# Side-chain swaps in a minibinder against an ASCH domain

The target is an ASCH domain-containing protein from Vagococcus salmoninarum.

Target sequence: MKLLKIGGKTMTYFSEIVAFGSSESEQTHLAQLVLQGDKIATSSLAELYPLRQLPLSKIGDIWQIQDGQQHVICYVQVTNVLEQPFGKIDSTFAIAEGDGSYANWYQIHETYYTKLLKKHGVTLTNQTPLICTWFTLIPDPSLSL

Starting binder: QKLAKLRIDFTQLGPNATLEEKIEVVRILAKKFGVSDELLEESIAKLRKMPNAKTFYLPVYVKDFR

Folding the sequences together gives this model.
């Protein structure tokens, strides 16, 4: 949560909203995996952060998870952030991301990352750096006021 | 680009918050989240129809996480 000041008044707002995946059905499925405890990690392309001027995720960050219809499903807190090469991703991380196996993870992410990088004239390789982020379910942070 | 809804709790502005104060919050948050001018003006039009709203949902763009 972050602070906003308007004149002499202060309010909080939720600054980190996440919808995993591309299609509405995929976003809904992945949000349910997070709620069920089956998805406890995500990966993203390290190279897109400077190109889009986006801040990196940090340990302690709280994310609101939404589904493909923009319903709030749950909240998570980031517990770890590591940079790893695409070629170094293993089955433990693939299961943590909710994909069930390395083979399924690879097929999905090779296609997805190739498409995203192509928009910027970049080729996916085994050396392409990923930001791997782990998280855990937490209660709605607005309820602990 | 993917859309999500940012929940805005206007009760934090106190019981005497004006519609114009609520609109200013929406404009500031839209800028922070990079919301298009079209989505912003649609959102403000909705808020003007609900001047006593305690909670408002602003459409925002989100990152390409999988």

Every structure and outcome here reflects how a predictive model sees the interface, and none is a laboratory measurement.

## Round 1: Ala4→Asp, Lys5→Arg, Phe65→Leu

In the binder's first strand, Ala4 grazes target Ile17, Gln66 and Gln70, while Lys5 touches Gln70 and hydrogen-bonds through its backbone to Gln66. Phe65, in the binder's tail, sits against target Val18, Phe20, Ser44 and Trp63. Do these swaps strengthen the predicted hold on the target?

No, predicted binding gets far weaker, and the variant cannot be placed reliably. No single swap can be blamed. The starting design remains the reference, meaning the best so far.

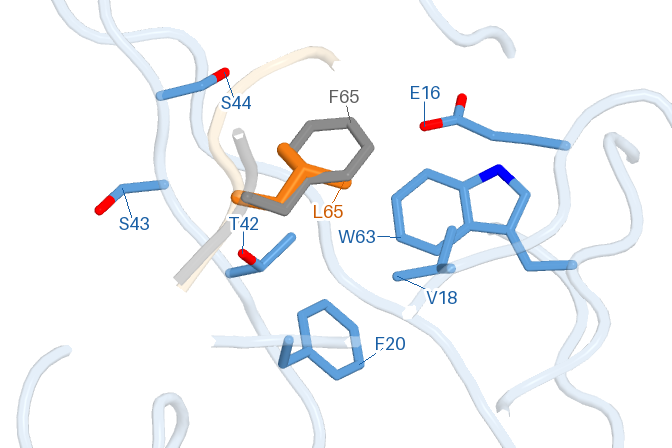
Phe65→Leu near target Val18, Phe20 and Trp63, with the old side chain gray, the new one orange and target residues blue. Here and below, any dashes link polar atoms that lie close in one sampled model; the text goes by what most predictions agree on, which may be fewer bonds.

## Round 2: Leu6→Ile

Leu6, in the binder's first strand, rests against target Ile17. True or false: this swap changes predicted binding very little.

False; predicted binding deteriorates sharply, leaving no dependable binding mode. Isoleucine is similarly greasy but branches nearer the backbone, so shape may matter here.

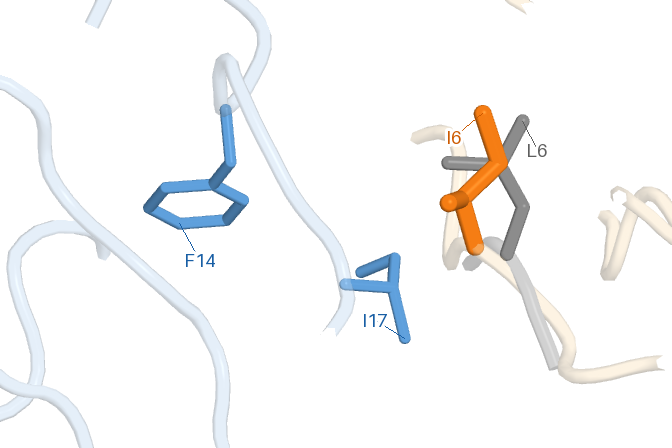
Leu6→Ile beside target Phe14 and Ile17.

## Round 3: Leu29→Gln

Leu29, on the binder's first helix, lies against target Leu4 and Tyr13. Does the variant gain or lose predicted affinity, and why?

It loses a great deal of predicted affinity, and its placement becomes uncertain. A polar amide probably suits this hydrophobic patch poorly.

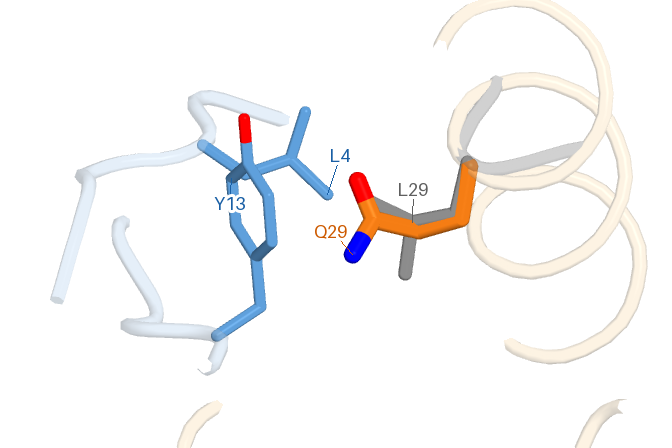
Leu29→Gln, overlaid on the reference pose, with target Leu4 and Tyr13.

## Round 4: Lys2→Arg, Ala4→Asn, Leu29→Ile

Binder Lys2, in the opening loop, hydrogen-bonds to the backbone of target Ala19 and Gly21. Ala4 skims target Ile17, Gln66 and Gln70, and Leu29 meets target Leu4 and Tyr13. Would these swaps leave modelled binding unaffected?

No, modelled binding drops steeply. With no trustworthy pose and several changes at once, the cause stays open.

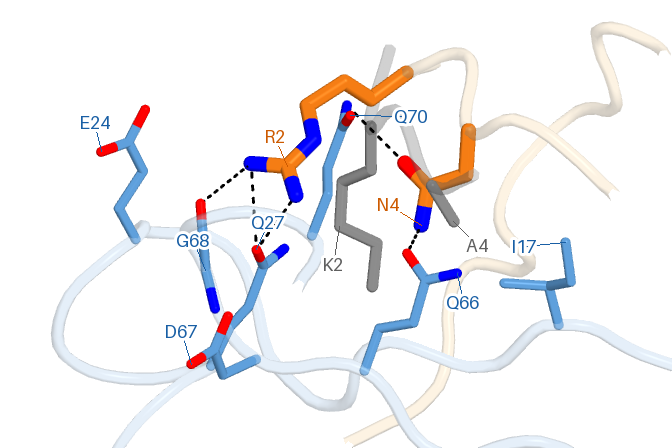
Lys2→Arg and Ala4→Asn with target Ile17, Gln27, Gln66 and Gln70.

## Round 5: Ala4→Arg, Phe33→Tyr, Val62→Lys

Alongside the lightly engaged Ala4, this round changes the binder's helical Phe33, which touches target Tyr13 and Ser15, and its loop residue Val62, which touches target Ile17. Is the variant predicted to bind more strongly?

No, it is predicted to bind more weakly, despite new hydrogen bonds. Arg4 bonds to target Gln27, Gln66 and the Asp67 backbone, and Tyr33 to the Phe14 backbone. Lys62 leaves Ile17 and takes over the bonds to target Ala19 and Gly21 that binder Lys2 loses. The swaps cannot yet be judged separately.

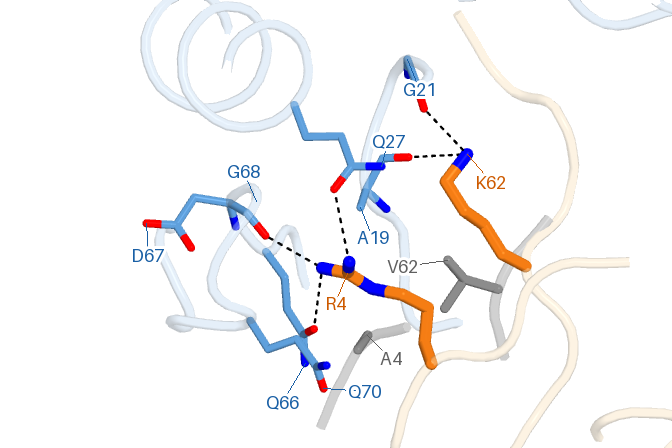
Ala4→Arg and Val62→Lys with target Ala19, Gly21, Gln27 and Gln66.

## Round 6: Ala4→Arg

Binder Ala4, with its faint contacts to target Ile17, Gln66 and Gln70, now changes alone. Does arginine strengthen predicted binding?

Yes, predicted binding strengthens, and this becomes the reference. Arg4 lies along target Ile17 and Gln70 and hydrogen-bonds to Gln27, Gln66 and the Asp67 backbone. Its reach and polar tip apparently outweigh the backbone bonds lost at binder Leu3 and Lys5. The previous loss therefore points to Tyr33, Lys62 or both.

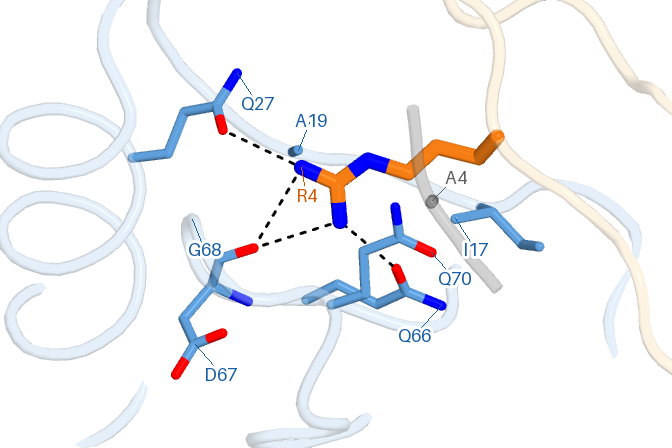
Ala4→Arg with target Ile17, Gln27, Gln66, Asp67 and Gln70.

## Round 7: Val62→Phe

Binder Val62 nestles against target Ile17. True or false: this swap makes little difference to computed binding.

False; computed binding deteriorates. Phe62 touches target Ala19 as well as Ile17, but the pose shifts and binder Lys2 loses its bond to target Gly21. The ring may be too bulky for the spot.

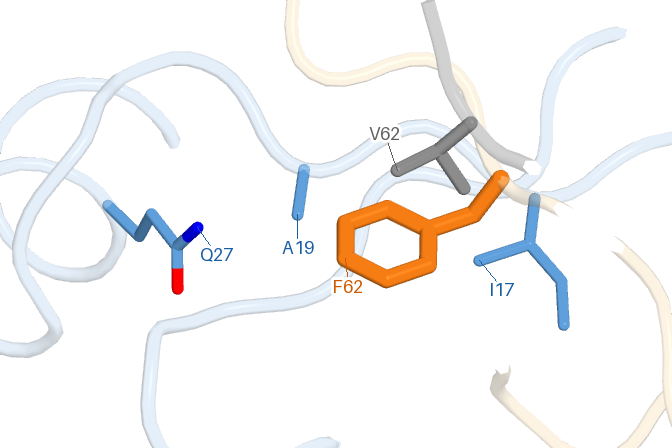
Val62→Phe near target Ile17, Ala19 and Gln27.

## Round 8: Val62→Pro

The same binder valine, against target Ile17, now becomes proline. Is affinity expected to rise or fall, and why?

Predicted affinity falls. Pro62 still touches Ile17, yet the bond from binder Lys2 to target Gly21 again disappears. Size alone cannot explain both losses; the loop may need valine's shape and an ordinary backbone.

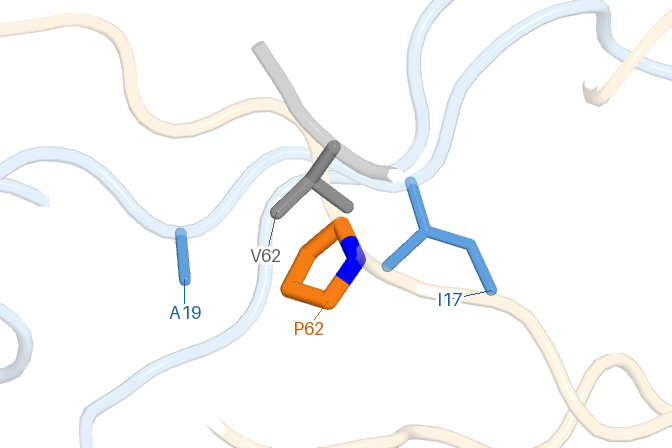
Val62→Pro near target Ile17 and Ala19.

## Round 9: Phe65→His

Binder Phe65 sits among target Val18, Phe20, Thr42, Ser44 and Trp63, pairing backbones with Gly21. Is it true that histidine would leave predicted binding unaffected?

No, predicted binding rises, giving a new reference. His65 keeps the Gly21 pairing and the contacts with Val18, Phe20 and Trp63, and adds a hydrogen bond to target Glu16. A polar ring probably suits this hydrophobic pocket with a nearby acid.

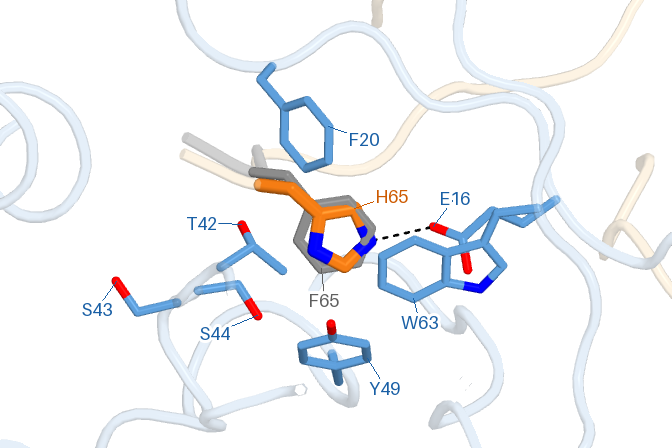
Phe65→His with target Glu16, Phe20, Ser44 and Trp63.

## Round 10: Lys5→Pro

In the reference, binder Lys5 only brushes target Ile17. Is the proline variant predicted to bind more strongly?

No, it is predicted to bind far more weakly. Pro5 grazes target Ile17 and Gln70, while neighboring Arg4 loses its contact with Ile17. Proline may disturb the strand in this sequence, though the contacts hardly explain so large a drop.

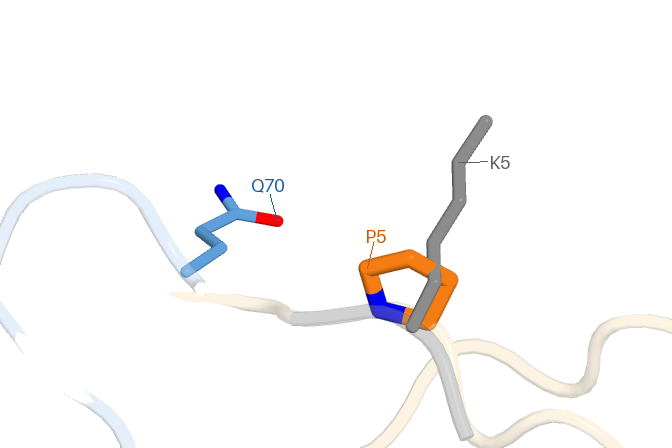
Lys5→Pro beside target Gln70.

## Round 11: Leu3→Phe, Val25→Ala, Tyr61→Pro

In the binder, Leu3 on the first strand has no lasting target contact, helical Val25 meets target Ile6 and Met11, and Tyr61 on the second strand skims target Leu54. Do these swaps tighten the modelled hold?

Yes, modelled binding strengthens, and all three enter the reference. Phe3 stays unengaged, Ala25 keeps only Ile6, and Pro61 settles against Leu54. That closer fit could help, but no swap is tested alone.

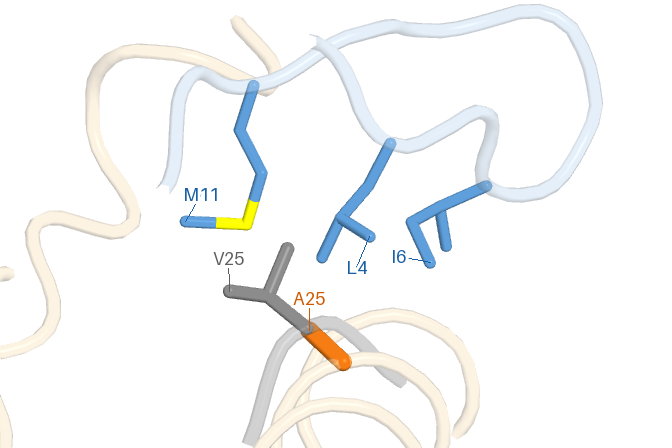
Val25→Ala with target Leu4, Ile6 and Met11.

## Round 12: Lys2→Arg

Binder Lys2 now makes only glancing contact with target Gly21 and Ser22. True or false: arginine changes predicted binding very little.

True, so the reference stands. Arg2 hydrogen-bonds to the target's Gly21 backbone, but a bond from a flexible chain end may be worth little.

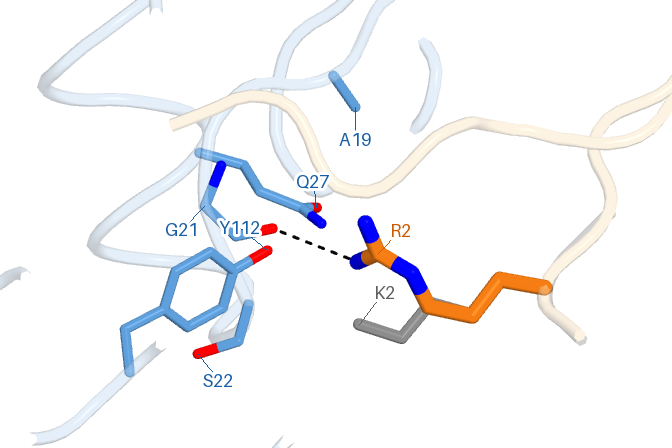
Lys2→Arg near target Ala19, Gly21 and Ser22.

## Round 13: Asp64→Glu

Asp64, in the binder's tail, forms a salt bridge with target Arg52 and touches Leu116. Does the variant gain or lose computed affinity, and why?

Neither; computed affinity is roughly conserved, and Asp64 stays. Glu64 keeps both interactions and also reaches target Leu48. The charge probably matters more than the length.

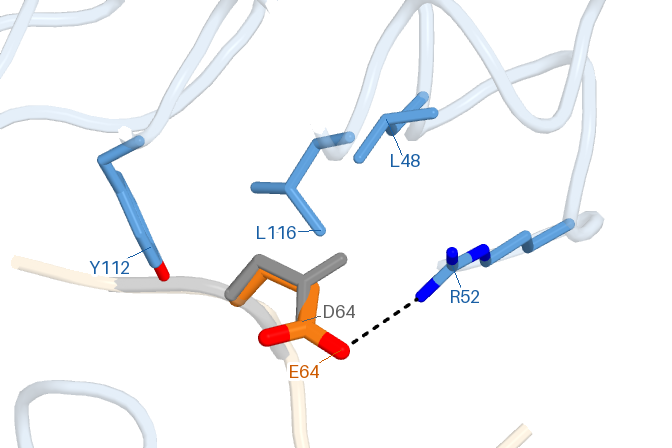
Asp64→Glu with target Leu48, Arg52 and Leu116.

## Round 14: Asp9→Trp

Asp9, in the binder's first strand, scarcely reaches target Met11. Would tryptophan leave predicted binding unaffected?

Yes, predicted binding is essentially unaffected, and the swap is dropped. Trp9 is just as remote from Met11, so its large ring seems to find nothing to cover.

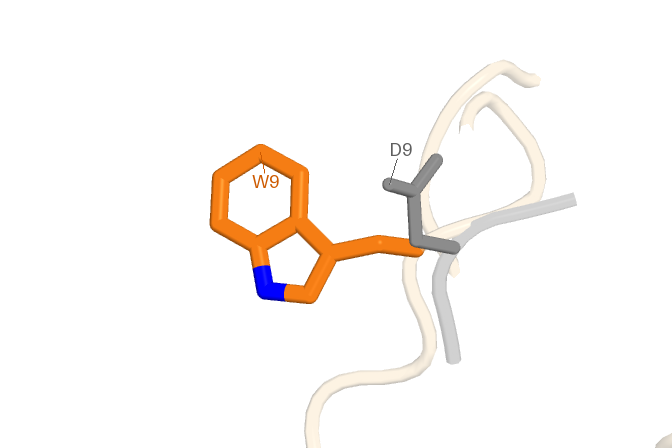
Asp9→Trp, with no target residue near enough to draw.

## Round 15: Lys2→Asp

This swap reverses the charge of binder Lys2, which skims target Gly21 and Ser22. Is the variant predicted to bind more strongly?

No, predicted binding is comparable, and Lys2 stays. Asp2 makes no persistent target contact. With either charge tolerated, the position appears to contribute little in this reference.

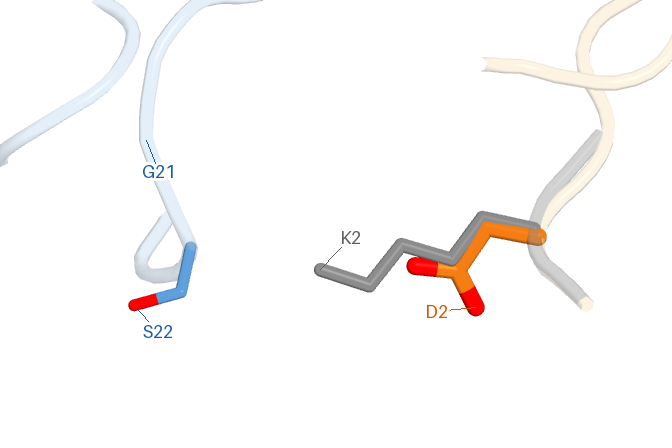
Lys2→Asp near target Gly21 and Ser22.

## Round 16: Leu29→Tyr

Binder Leu29 still lies against target Leu4 and Tyr13. Does tyrosine strengthen modelled binding?

No, modelled binding gets weaker. Tyr29 touches the same residues, but binder Gln12 loses its hydrogen bonds to target Thr12, and binder Lys32 comes near the like-charged target Lys2. Taken with the glutamine result, this suggests the site prefers a compact, nonpolar side chain.

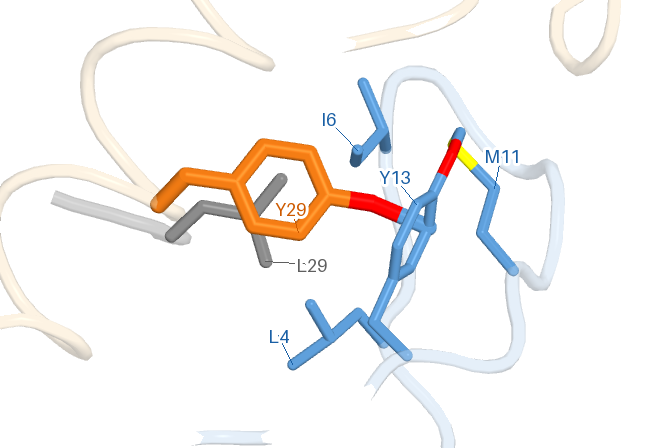
Leu29→Tyr with target Leu4, Ile6, Met11 and Tyr13.

## Round 17: Lys5→Pro

Binder Lys5 still just brushes target Ile17, in a reference that now carries Phe3, Ala25 and Pro61. True or false: proline changes predicted binding very little.

False; predicted binding improves, and the swap is kept. Pro5 grazes target Ile17 and Gln70, as in round 10, but this time Arg4 holds on to Ile17. The round 11 swaps may let the strand accommodate proline; its own contacts do not explain the gain.

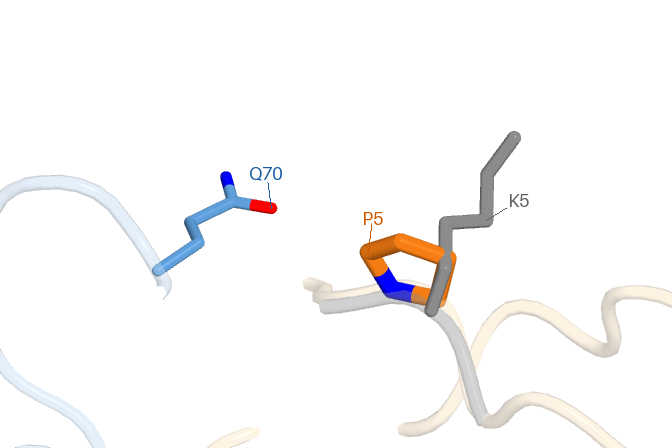
Lys5→Pro next to target Gln70.

## What the target wants from a binder

The best design carries Leu3→Phe, Ala4→Arg, Lys5→Pro, Val25→Ala, Tyr61→Pro and Phe65→His. Its interface is modelled confidently, and it is predicted to bind far better than the start.

Final binder: QKFRPLRIDFTQLGPNATLEEKIEAVRILAKKFGVSDELLEESIAKLRKMPNAKTFYLPVPVKDHR

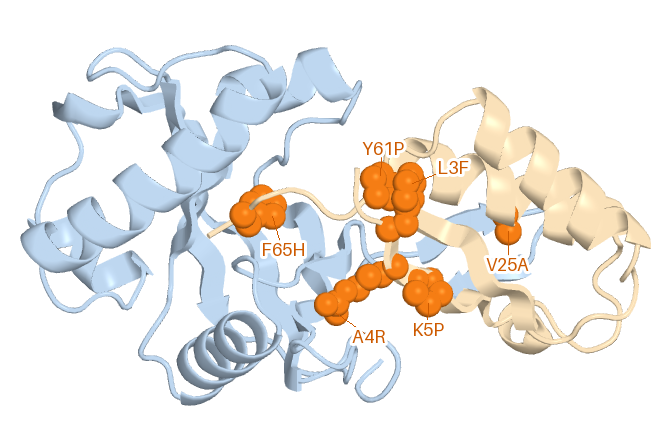
The final complex, with the target pale blue, the binder pale orange and changed side chains as orange spheres.

On the binder's first strand, the predictions favor arginine at position 4, reaching target Gln27, Gln66 and Asp67, and leucine at 6, against target Phe14 and Ile17. On the helix they favor leucine at 29, against target Leu4. In the tail they favor valine at 62 and histidine at 65, where a polar ring meets both target Glu16 and a hydrophobic pocket. Either acid serves at 64, opposite target Arg52.

Other modelled anchors are never varied. Binder Arg66 forms salt bridges with target Glu26, Glu97 and Asp99, binder Lys63 with Glu16, and binder Glu21 with Lys9, while binder Gln12 hydrogen-bonds to target Thr12.

The predictions argue against isoleucine at binder position 6, glutamine or tyrosine at 29, and phenylalanine or proline at 62. Positions 2 and 9 seem to offer little, and proline at 5 is favored only once Phe3, Ala25 and Pro61 are in place.